# Reading a nanobody interface on a HigB toxin

The binder covers a helical surface of a type II toxin-antitoxin system HigB family toxin from Cyanophyceae, where hydrophobic side chains lie among polar and charged ones. All structures and binding effects here come from computation, not experiment.

Target: MKVIGIENLTEFSKIHPDSEISLNVWLQTAQKEEWKHIIDVREVYPHADFVQGYTVFNIGGNKFRLITKITYKVKTIKIEDVLTHSEYNEDKWKK

Starting nanobody: DVQLVESGGGLVQPGGSLRLSCAASESIFRGNNMAWYRQGPGEQRELVAVINVYGKTGYADSVKGRFTISRDNAKNMVYLLMSNLRPEDTAVYYCNRGFSGPWGQGTQVTVSS

Backbone model:
């Protein structure tokens, strides 16, 4: 997949350096994969959620949430945000 | 022009120690996380250690407790102290600022039984 918005990973990892390893693994995985639909995504990330048109990944066990928009037709993933577990539960990202 | 120079690799026995060094240009180093990656034969590059500008760190589980990343912000230097080395630590080691290039030549670490 083509991944855009990588600066969101960089900025989050400046505050949370323990997230960088898991986010890097996710990025390398996503760039290698050719996901055609959510079923393909869940073969690799079984706990990925589809919420209001976003695909949400669990990163670092359950410490972080990676909020994405996937356009399967053009094989592109846009990174919208990275949140801690508590920030995700506040629902501010759903704007 | 070379923007990243890794050094300190070599041949070491299992259980041994090495200290890797990385000289980075100011444009790569200043304000950024710095990280060590490694790439074993036929493998992808994997991130093994990261440090932010404040000295907070992250480690891969495979190296946690054995490797220590540090940085010298005044000298634009990054270090990786590797102890209790194992044959599976054999790789080319690269330093970088995180999720995107550029890449240096790396430094070879070989742990031979």
């Amino acid at each position: 997949m083509k991944v855009i918005g990588i600066e969101n990973l960089t900025e989050f990892s400046k505050i949370h350096p323990d997230s960088e390893i898991s986010l890097n693994v996710w990025l390398q995985t996503a760039q290698k994969e050719e996901w055609k639909h959510i079923i393909d995504v869940r073969e690799v990330y079984p706990h990925a959620d589809f919420v209001q048109g976003y695909t949400v990944f669990n990163i670092g066990g359950n410490k972080f949430r990676l909020i994405t928009k996937i356009t399967y037709k053009v094989k592109t993933i846009k990174i919208e945000d990275v949140l801690t577990h508590s920030e995700y539960n506040e629902d501010k990202w759903k704007k | 022009d070379v923007q990243l120079v890794e050094s300190g690799g070599g041949l070491v026995q299992p259980g041994g120690s090495l200290r890797l060094s990385c000289a980075a240009s100011e444009s790569i180093f200043r304000g950024n996380n710095m990280a060590w990656y490694r790439q074993g034969p036929g493998e992808q590059r994997e991130l093994v250690a990261v440090i932010n500008v404040y000295g907070k760190t992250g480690y891969a589980d495979s190296v946690k407790g054995r490797f220590t990343i540090s940085r010298d912000n005044a000298k634009n230097m990054v270090y990786l102290l590797m102890s209790n080395l194992r044959p599976e630590d054999t790789a080319v080691y690269y330093c970088n600022r995180g999720f995107s290039g550029p890449w240096g030549q790396g430094t070879q670490v070989t742990v031979s039984s």

Numbering runs sequentially along each chain, without an antibody scheme. Substitutions always belong to the binder. Each variant is built on and compared with the reference, the best design so far.

## G58S

What does adding a hydroxyl side chain in CDR2 do?

Result: The ranking is about the same, so the reference stays. Glycine grazes target P17, D18 and I21, whereas serine rests against D18. Binder G31 also gains a backbone hydrogen bond to target K14, without evident benefit.

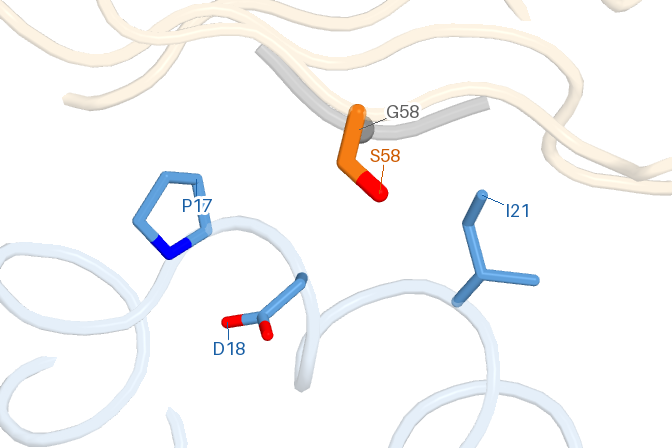
G58S beside target P17, D18 and I21, with the old side chain gray, the new one orange and target residues blue. Here and below, any dashes link polar atoms that lie close in one sampled model; some don't hold up in repeat predictions, and the text doesn't count them.

## N32D + G98S

How does an acid in CDR1 combine with serine in CDR3?

Result: The variant ranks far worse, with no reliable binding pose. Originally, binder N32 brushes target K14, and G98 brushes target E20 and N24. These faint contacts do not explain the loss.

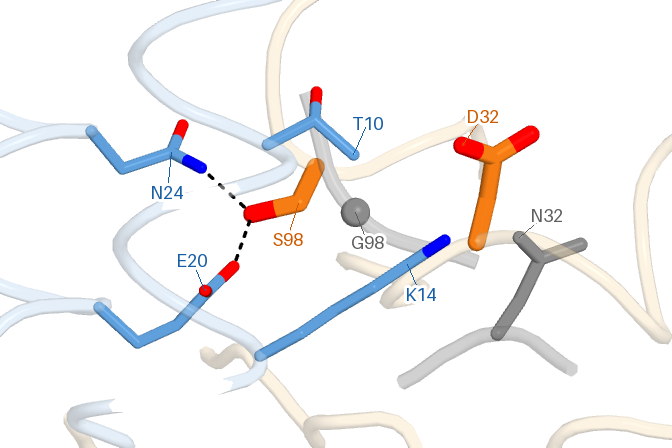
N32D + G98S with target T10, K14, E20 and N24.

## G31K + N33L + Y59W

What follows from changing two CDR1 residues and enlarging a CDR2 ring?

Result: Predicted affinity falls sharply, and the pose becomes uncertain. Binder G31 and Y59 only skim the target, but N33 hydrogen-bonds to target S13 and E20. Leucine cannot supply those bonds, a plausible but unisolated cause.

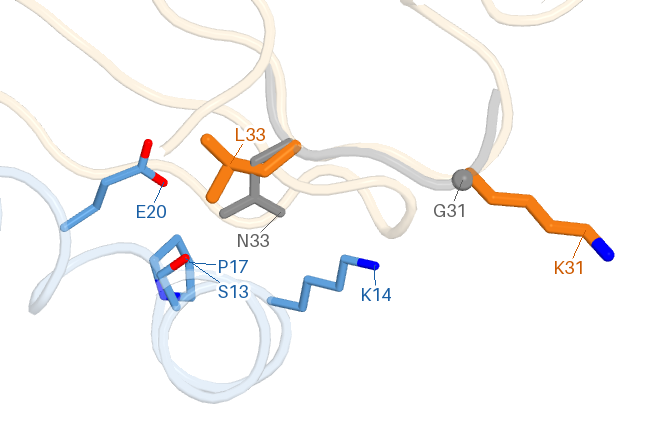
N33L and G31K overlaid on the earlier pose, near target S13, K14, P17 and E20.

## N52Y + K56F + F99R

How do aromatics in CDR2 fare alongside arginine in CDR3?

Result: The variant ranks far lower and has no dependable pose. Binder N52 originally bonds to the target K14 backbone and, like K56, touches P17. Binder F99 lies against target L9, L23 and L27, a hydrophobic patch that may suit a charge poorly.

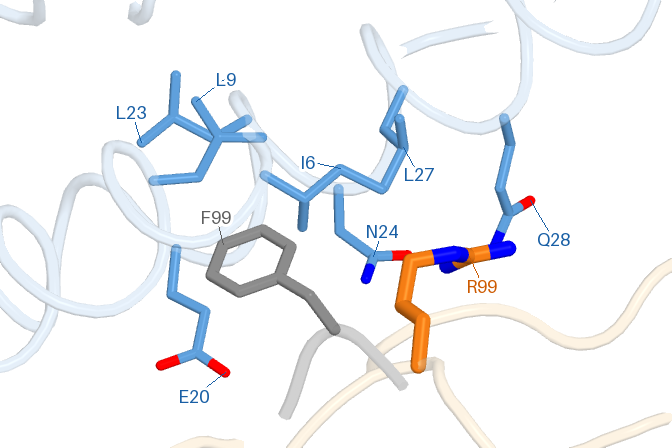
F99R overlaid on the earlier pose, near target L9, E20, L23 and L27.

## G58P + F99I

What happens with proline in CDR2 and isoleucine in CDR3?

Result: Binding is predicted to be much weaker, with no settled pose. Isoleucine keeps the hydrophobicity of binder F99 but lacks its broad ring, while proline constrains the backbone near target P17 and D18. Either could be responsible.

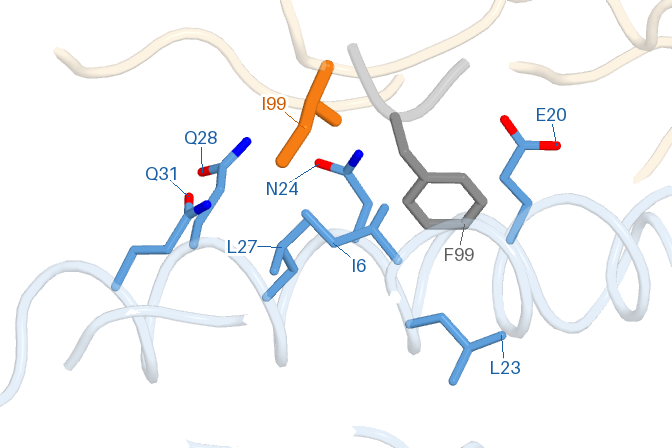
F99I overlaid on the earlier pose, near target I6, L23 and L27.

## G98S

What does this CDR3 serine do alone?

Result: It ranks lower. Serine turns a faint contact with target E20 into a hydrogen bond, but binder Y37 loses its bond to target N24, and F99 loses contact with target S13. These losses may outweigh the gain. The steeper drop with N32D + G98S suggests that N32D contributed there.

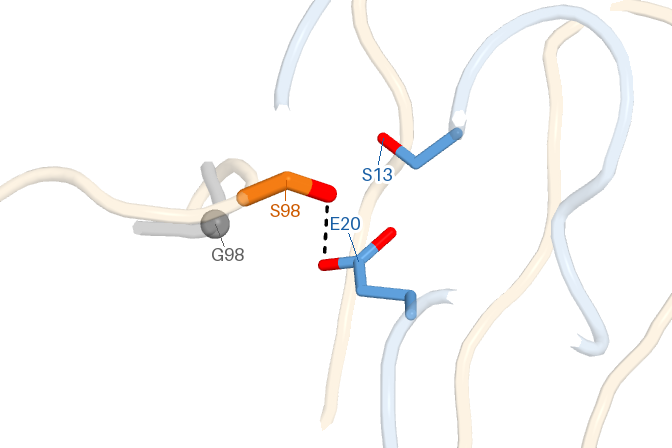
G98S beside target S13 and E20.

## Y54E + F99Y

How does the design respond to glutamate in CDR2 and tyrosine in CDR3?

Result: Predicted affinity rises, and this becomes the reference. Binder Y99 keeps the phenylalanine's contacts, reaches target I6 and hydrogen-bonds to S13, while binder N33 gives up its bond to the S13 side chain. Position 54 has no steady contact before or after. Tyrosine is thus the likelier contributor, though neither substitution is isolated.

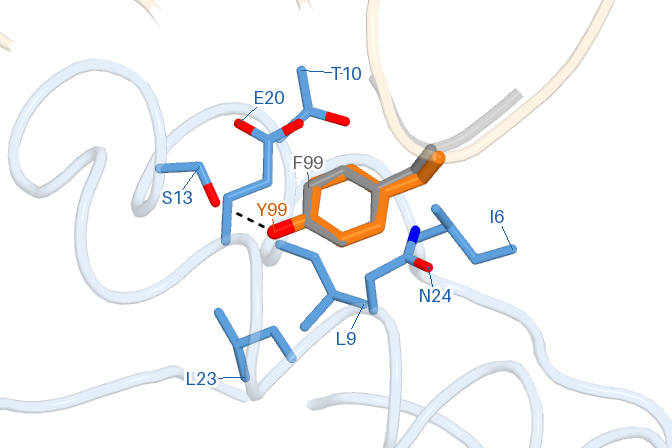
F99Y among target I6, L9, S13, E20 and L23.

## K56V + Y59L + Y99V

What comes of putting aliphatic side chains at these positions?

Result: The ranking is far worse, and no pose is trustworthy. In the reference, binder K56 touches target P17 and Y59 grazes I21. Valine at 99 probably cannot cover the tyrosine's patch, but the other changes may matter too.

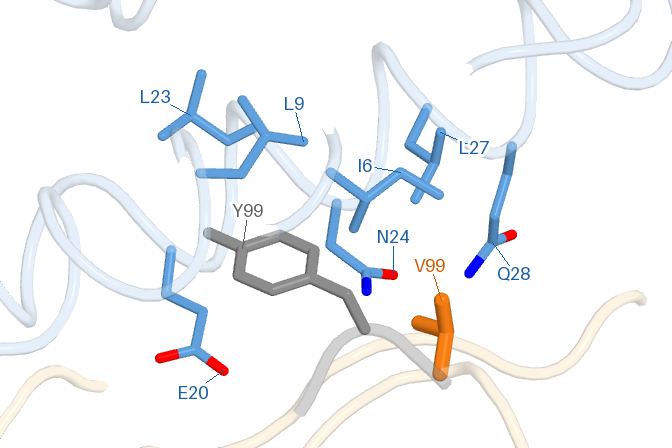
Y99V overlaid on the earlier pose, near target I6, L9, L23 and L27.

## N33D + V50I + G98Q

What is the effect of changing residues around target E20?

Result: The combination is predicted to destabilize the complex greatly, leaving the pose unresolved. Binder N33 bonds to E20, V50 sits against it and G98 brushes it. Aspartate could repel this acid, while the larger side chains could crowd it.

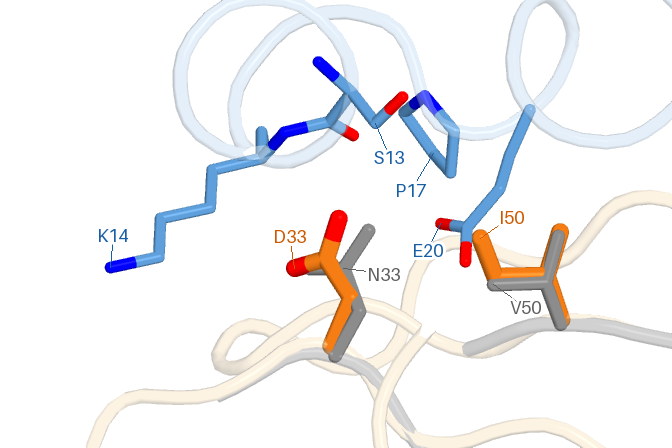
V50I and N33D overlaid on the earlier pose, near target S13, K14, P17 and E20.

## G31R

What does arginine do in place of this CDR1 glycine?

Result: The ranking hardly moves, and the reference is kept. The glycine's backbone hydrogen bond to target K14 gives way to a glancing contact, and arginine finds no new partner.

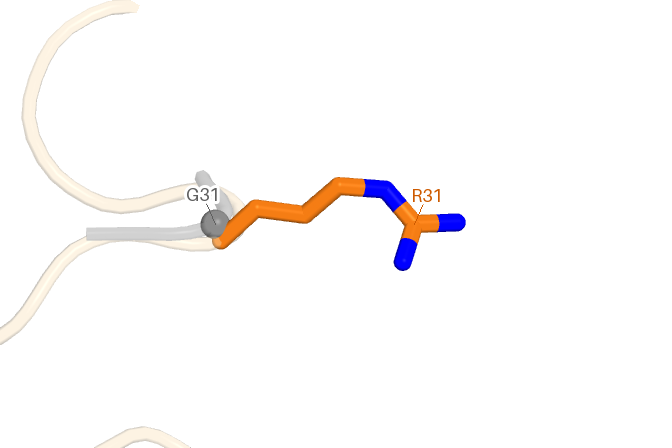
G31R, with no target residue close enough to be drawn.

## G31R + A35G + G58S

What happens when the arginine and CDR2 serine accompany a smaller residue at 35?

Result: The variant ranks higher and becomes the reference. Binder R31 retains the backbone bond to target K14, and S58 settles against target D18. Position 35 has no steady contact either way. G31R and G58S were each neutral earlier, so A35G or the combination may matter; the contacts do not settle which.

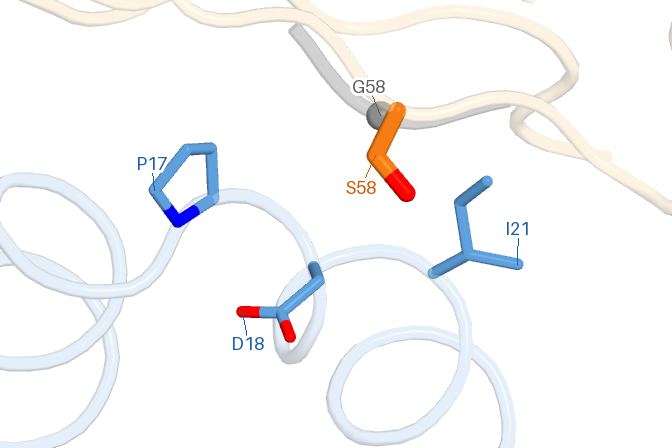
G58S beside target P17, D18 and I21.

## V50Y

How does a large ring fare at this CDR2 position?

Result: Predicted affinity falls steeply, with no credible pose. Binder V50 fits against target P17 and E20, probably in a space too tight for tyrosine.

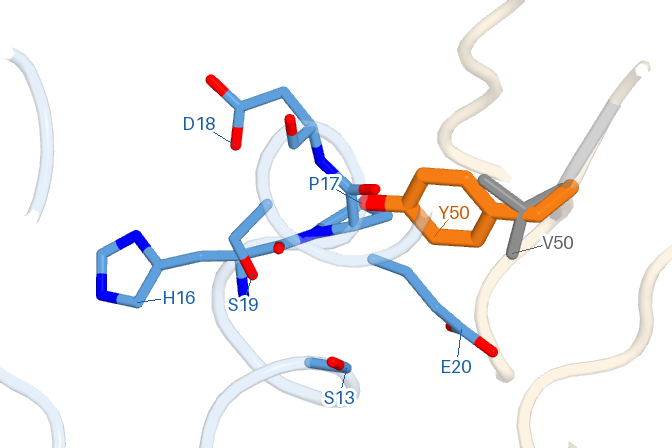
V50Y overlaid on the earlier pose, near target S13, P17, D18 and E20.

## N52Y

What does exchanging this CDR2 amide for a ring do?

Result: The variant ranks far lower and lacks a reliable pose. Binder N52 bonds to the target K14 backbone beside P17, a geometry that tyrosine probably cannot reproduce. This substitution alone may account for the drop with N52Y + K56F + F99R.

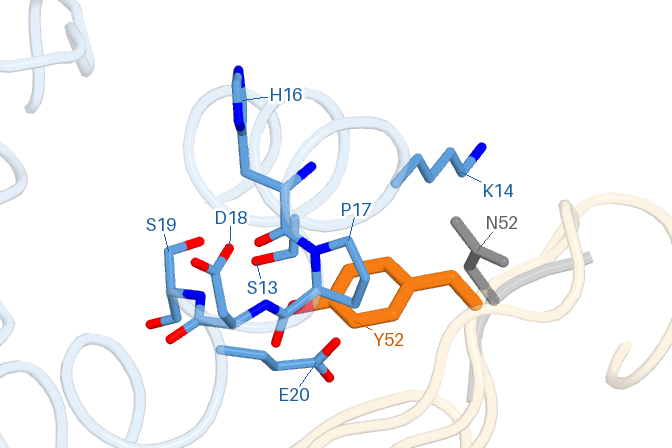
N52Y overlaid on the earlier pose, near target K14, H16 and P17.

## N33H + G98N + Y99T

How does a different set of polar residues perform in CDR1 and CDR3?

Result: Much weaker binding is predicted, and the pose is uncertain. Histidine may distort the bonds of binder N33, and asparagine adds bulk near target E20. Threonine keeps a hydroxyl but removes the ring lying across the target's leucines. Their effects cannot be separated.

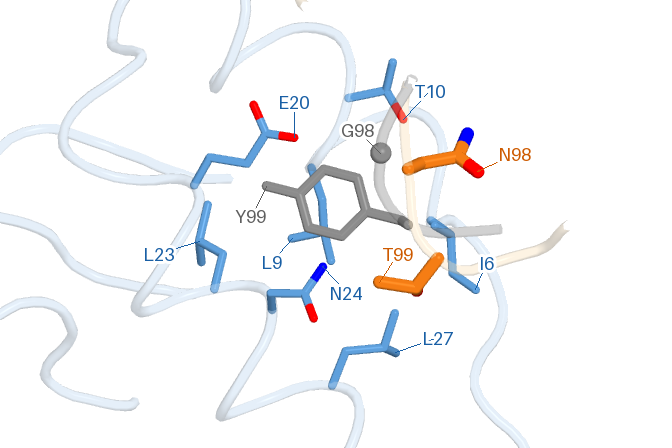
Y99T and G98N overlaid on the earlier pose, near target L9, E20, L23 and L27.

## R31Y

What follows from placing an aromatic at this CDR1 position?

Result: It ranks far worse, with no well-defined pose. Binder R31 bonds to target K14 through its backbone, which tyrosine could also do, so the contacts leave this outcome unexplained.

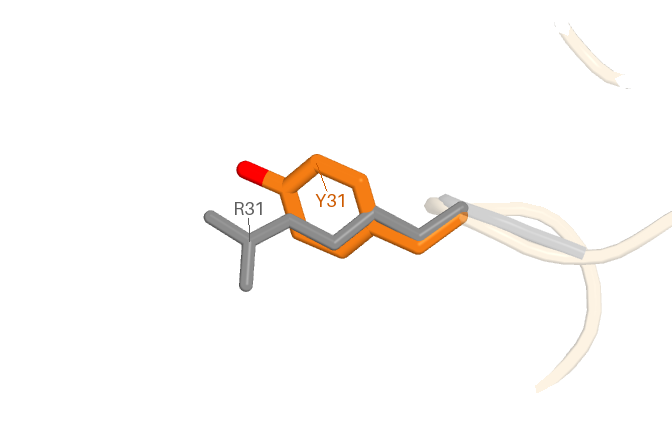
R31Y overlaid on the earlier pose, with no target residue close enough to be drawn.

## G98S

How does the CDR3 serine behave in the current reference?

Result: It is predicted to bind more tightly and becomes the reference. Serine again replaces a faint contact with a hydrogen bond to target E20, this time without losses elsewhere. Its value appears to depend on the surrounding sequence.

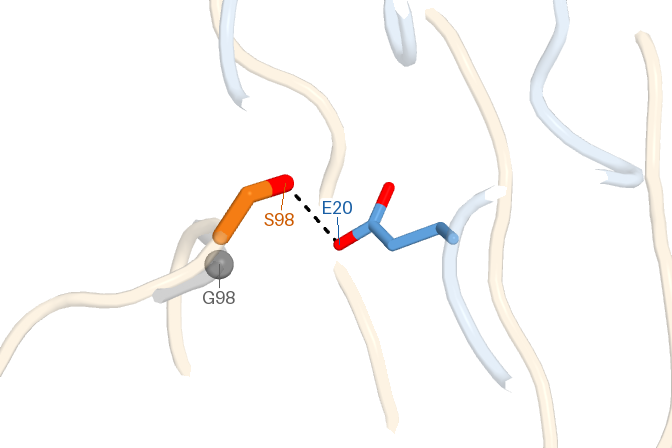
G98S beside target E20.

## N33D

What does turning this CDR1 amide into an acid do?

Result: Predicted affinity falls sharply, and no pose is dependable. Binder N33 bonds to target E20 and the S13 backbone while touching K14. Aspartate has a similar shape, but lacks the hydrogen-bond donor and probably repels E20.

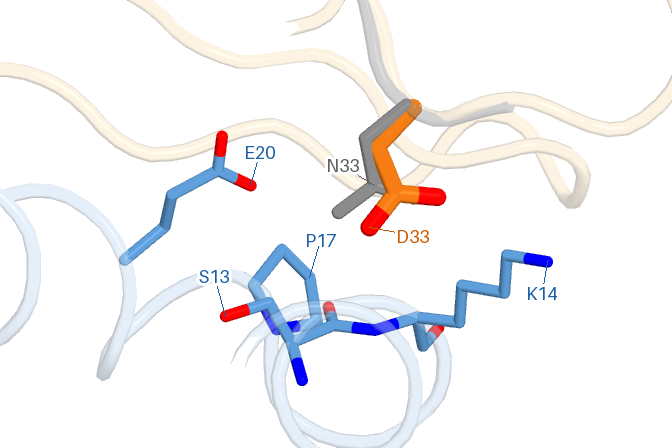
N33D overlaid on the earlier pose, near target S13, K14, P17 and E20.

## N33Q + Y99S

How does a longer amide combine with a smaller hydroxyl side chain?

Result: The variant ranks far lower, with an unresolved pose. Glutamine may overshoot the partners of binder N33, and serine would leave much of the patch beneath Y99 uncovered. Neither effect is isolated.

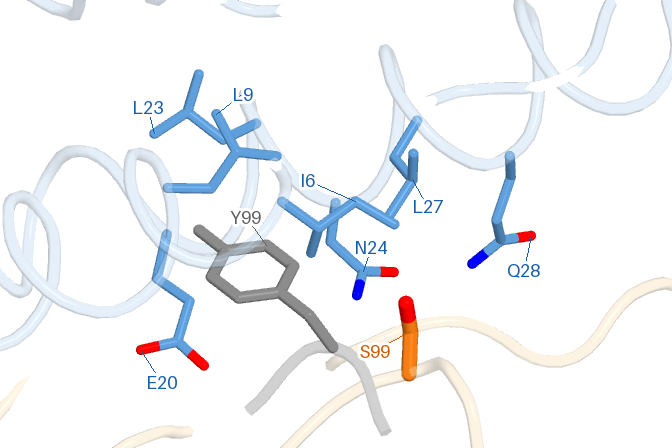
Y99S overlaid on the earlier pose, near target I6, L9, L23 and L27.

## The best design

The best design carries G31R + A35G + Y54E + G58S + G98S + F99Y. It ranks far higher than the start, and its interface is predicted with confidence.

Final nanobody: DVQLVESGGGLVQPGGSLRLSCAASESIFRRNNMGWYRQGPGEQRELVAVINVEGKTSYADSVKGRFTISRDNAKNMVYLLMSNLRPEDTAVYYCNRSYSGPWGQGTQVTVSS

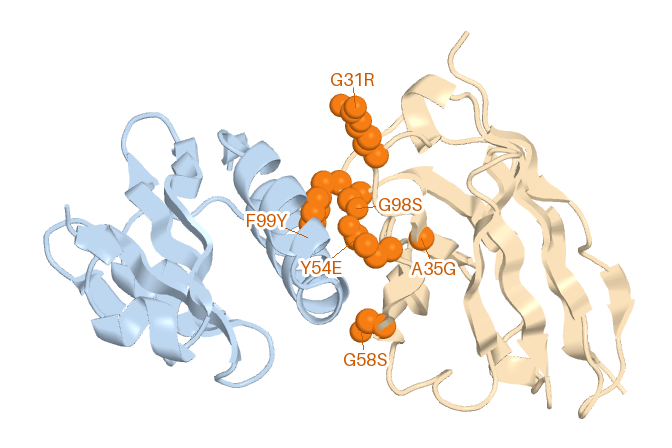
The whole final complex, with the target pale blue, the binder pale orange and side chains that differ from the start as orange spheres.

## What this target wants

The predictions favor an aromatic at binder position 99, covering target I6, L9, L23 and L27, with tyrosine also bonding to S13. Every non-aromatic replacement ranks far lower, though always alongside other substitutions.

Around target E20, they favor small, neutral hydrogen-bond donors: asparagine at binder 33 and, in a suitable background, serine at 98. Near target P17, they favor compact valine at 50 and asparagine at 52, which bonds to the target K14 backbone.

Binder R31, K56 and S58 add contacts with target K14, P17 and D18, respectively. The framework extends the interface, with binder L47 against target E20, I21 and N24, Q44 against K32, and the R45 backbone bonded to Q28.

The clearest changes to avoid, each predicted to weaken binding greatly on its own, are aspartate at binder 33 and tyrosine at 31, 50 or 52.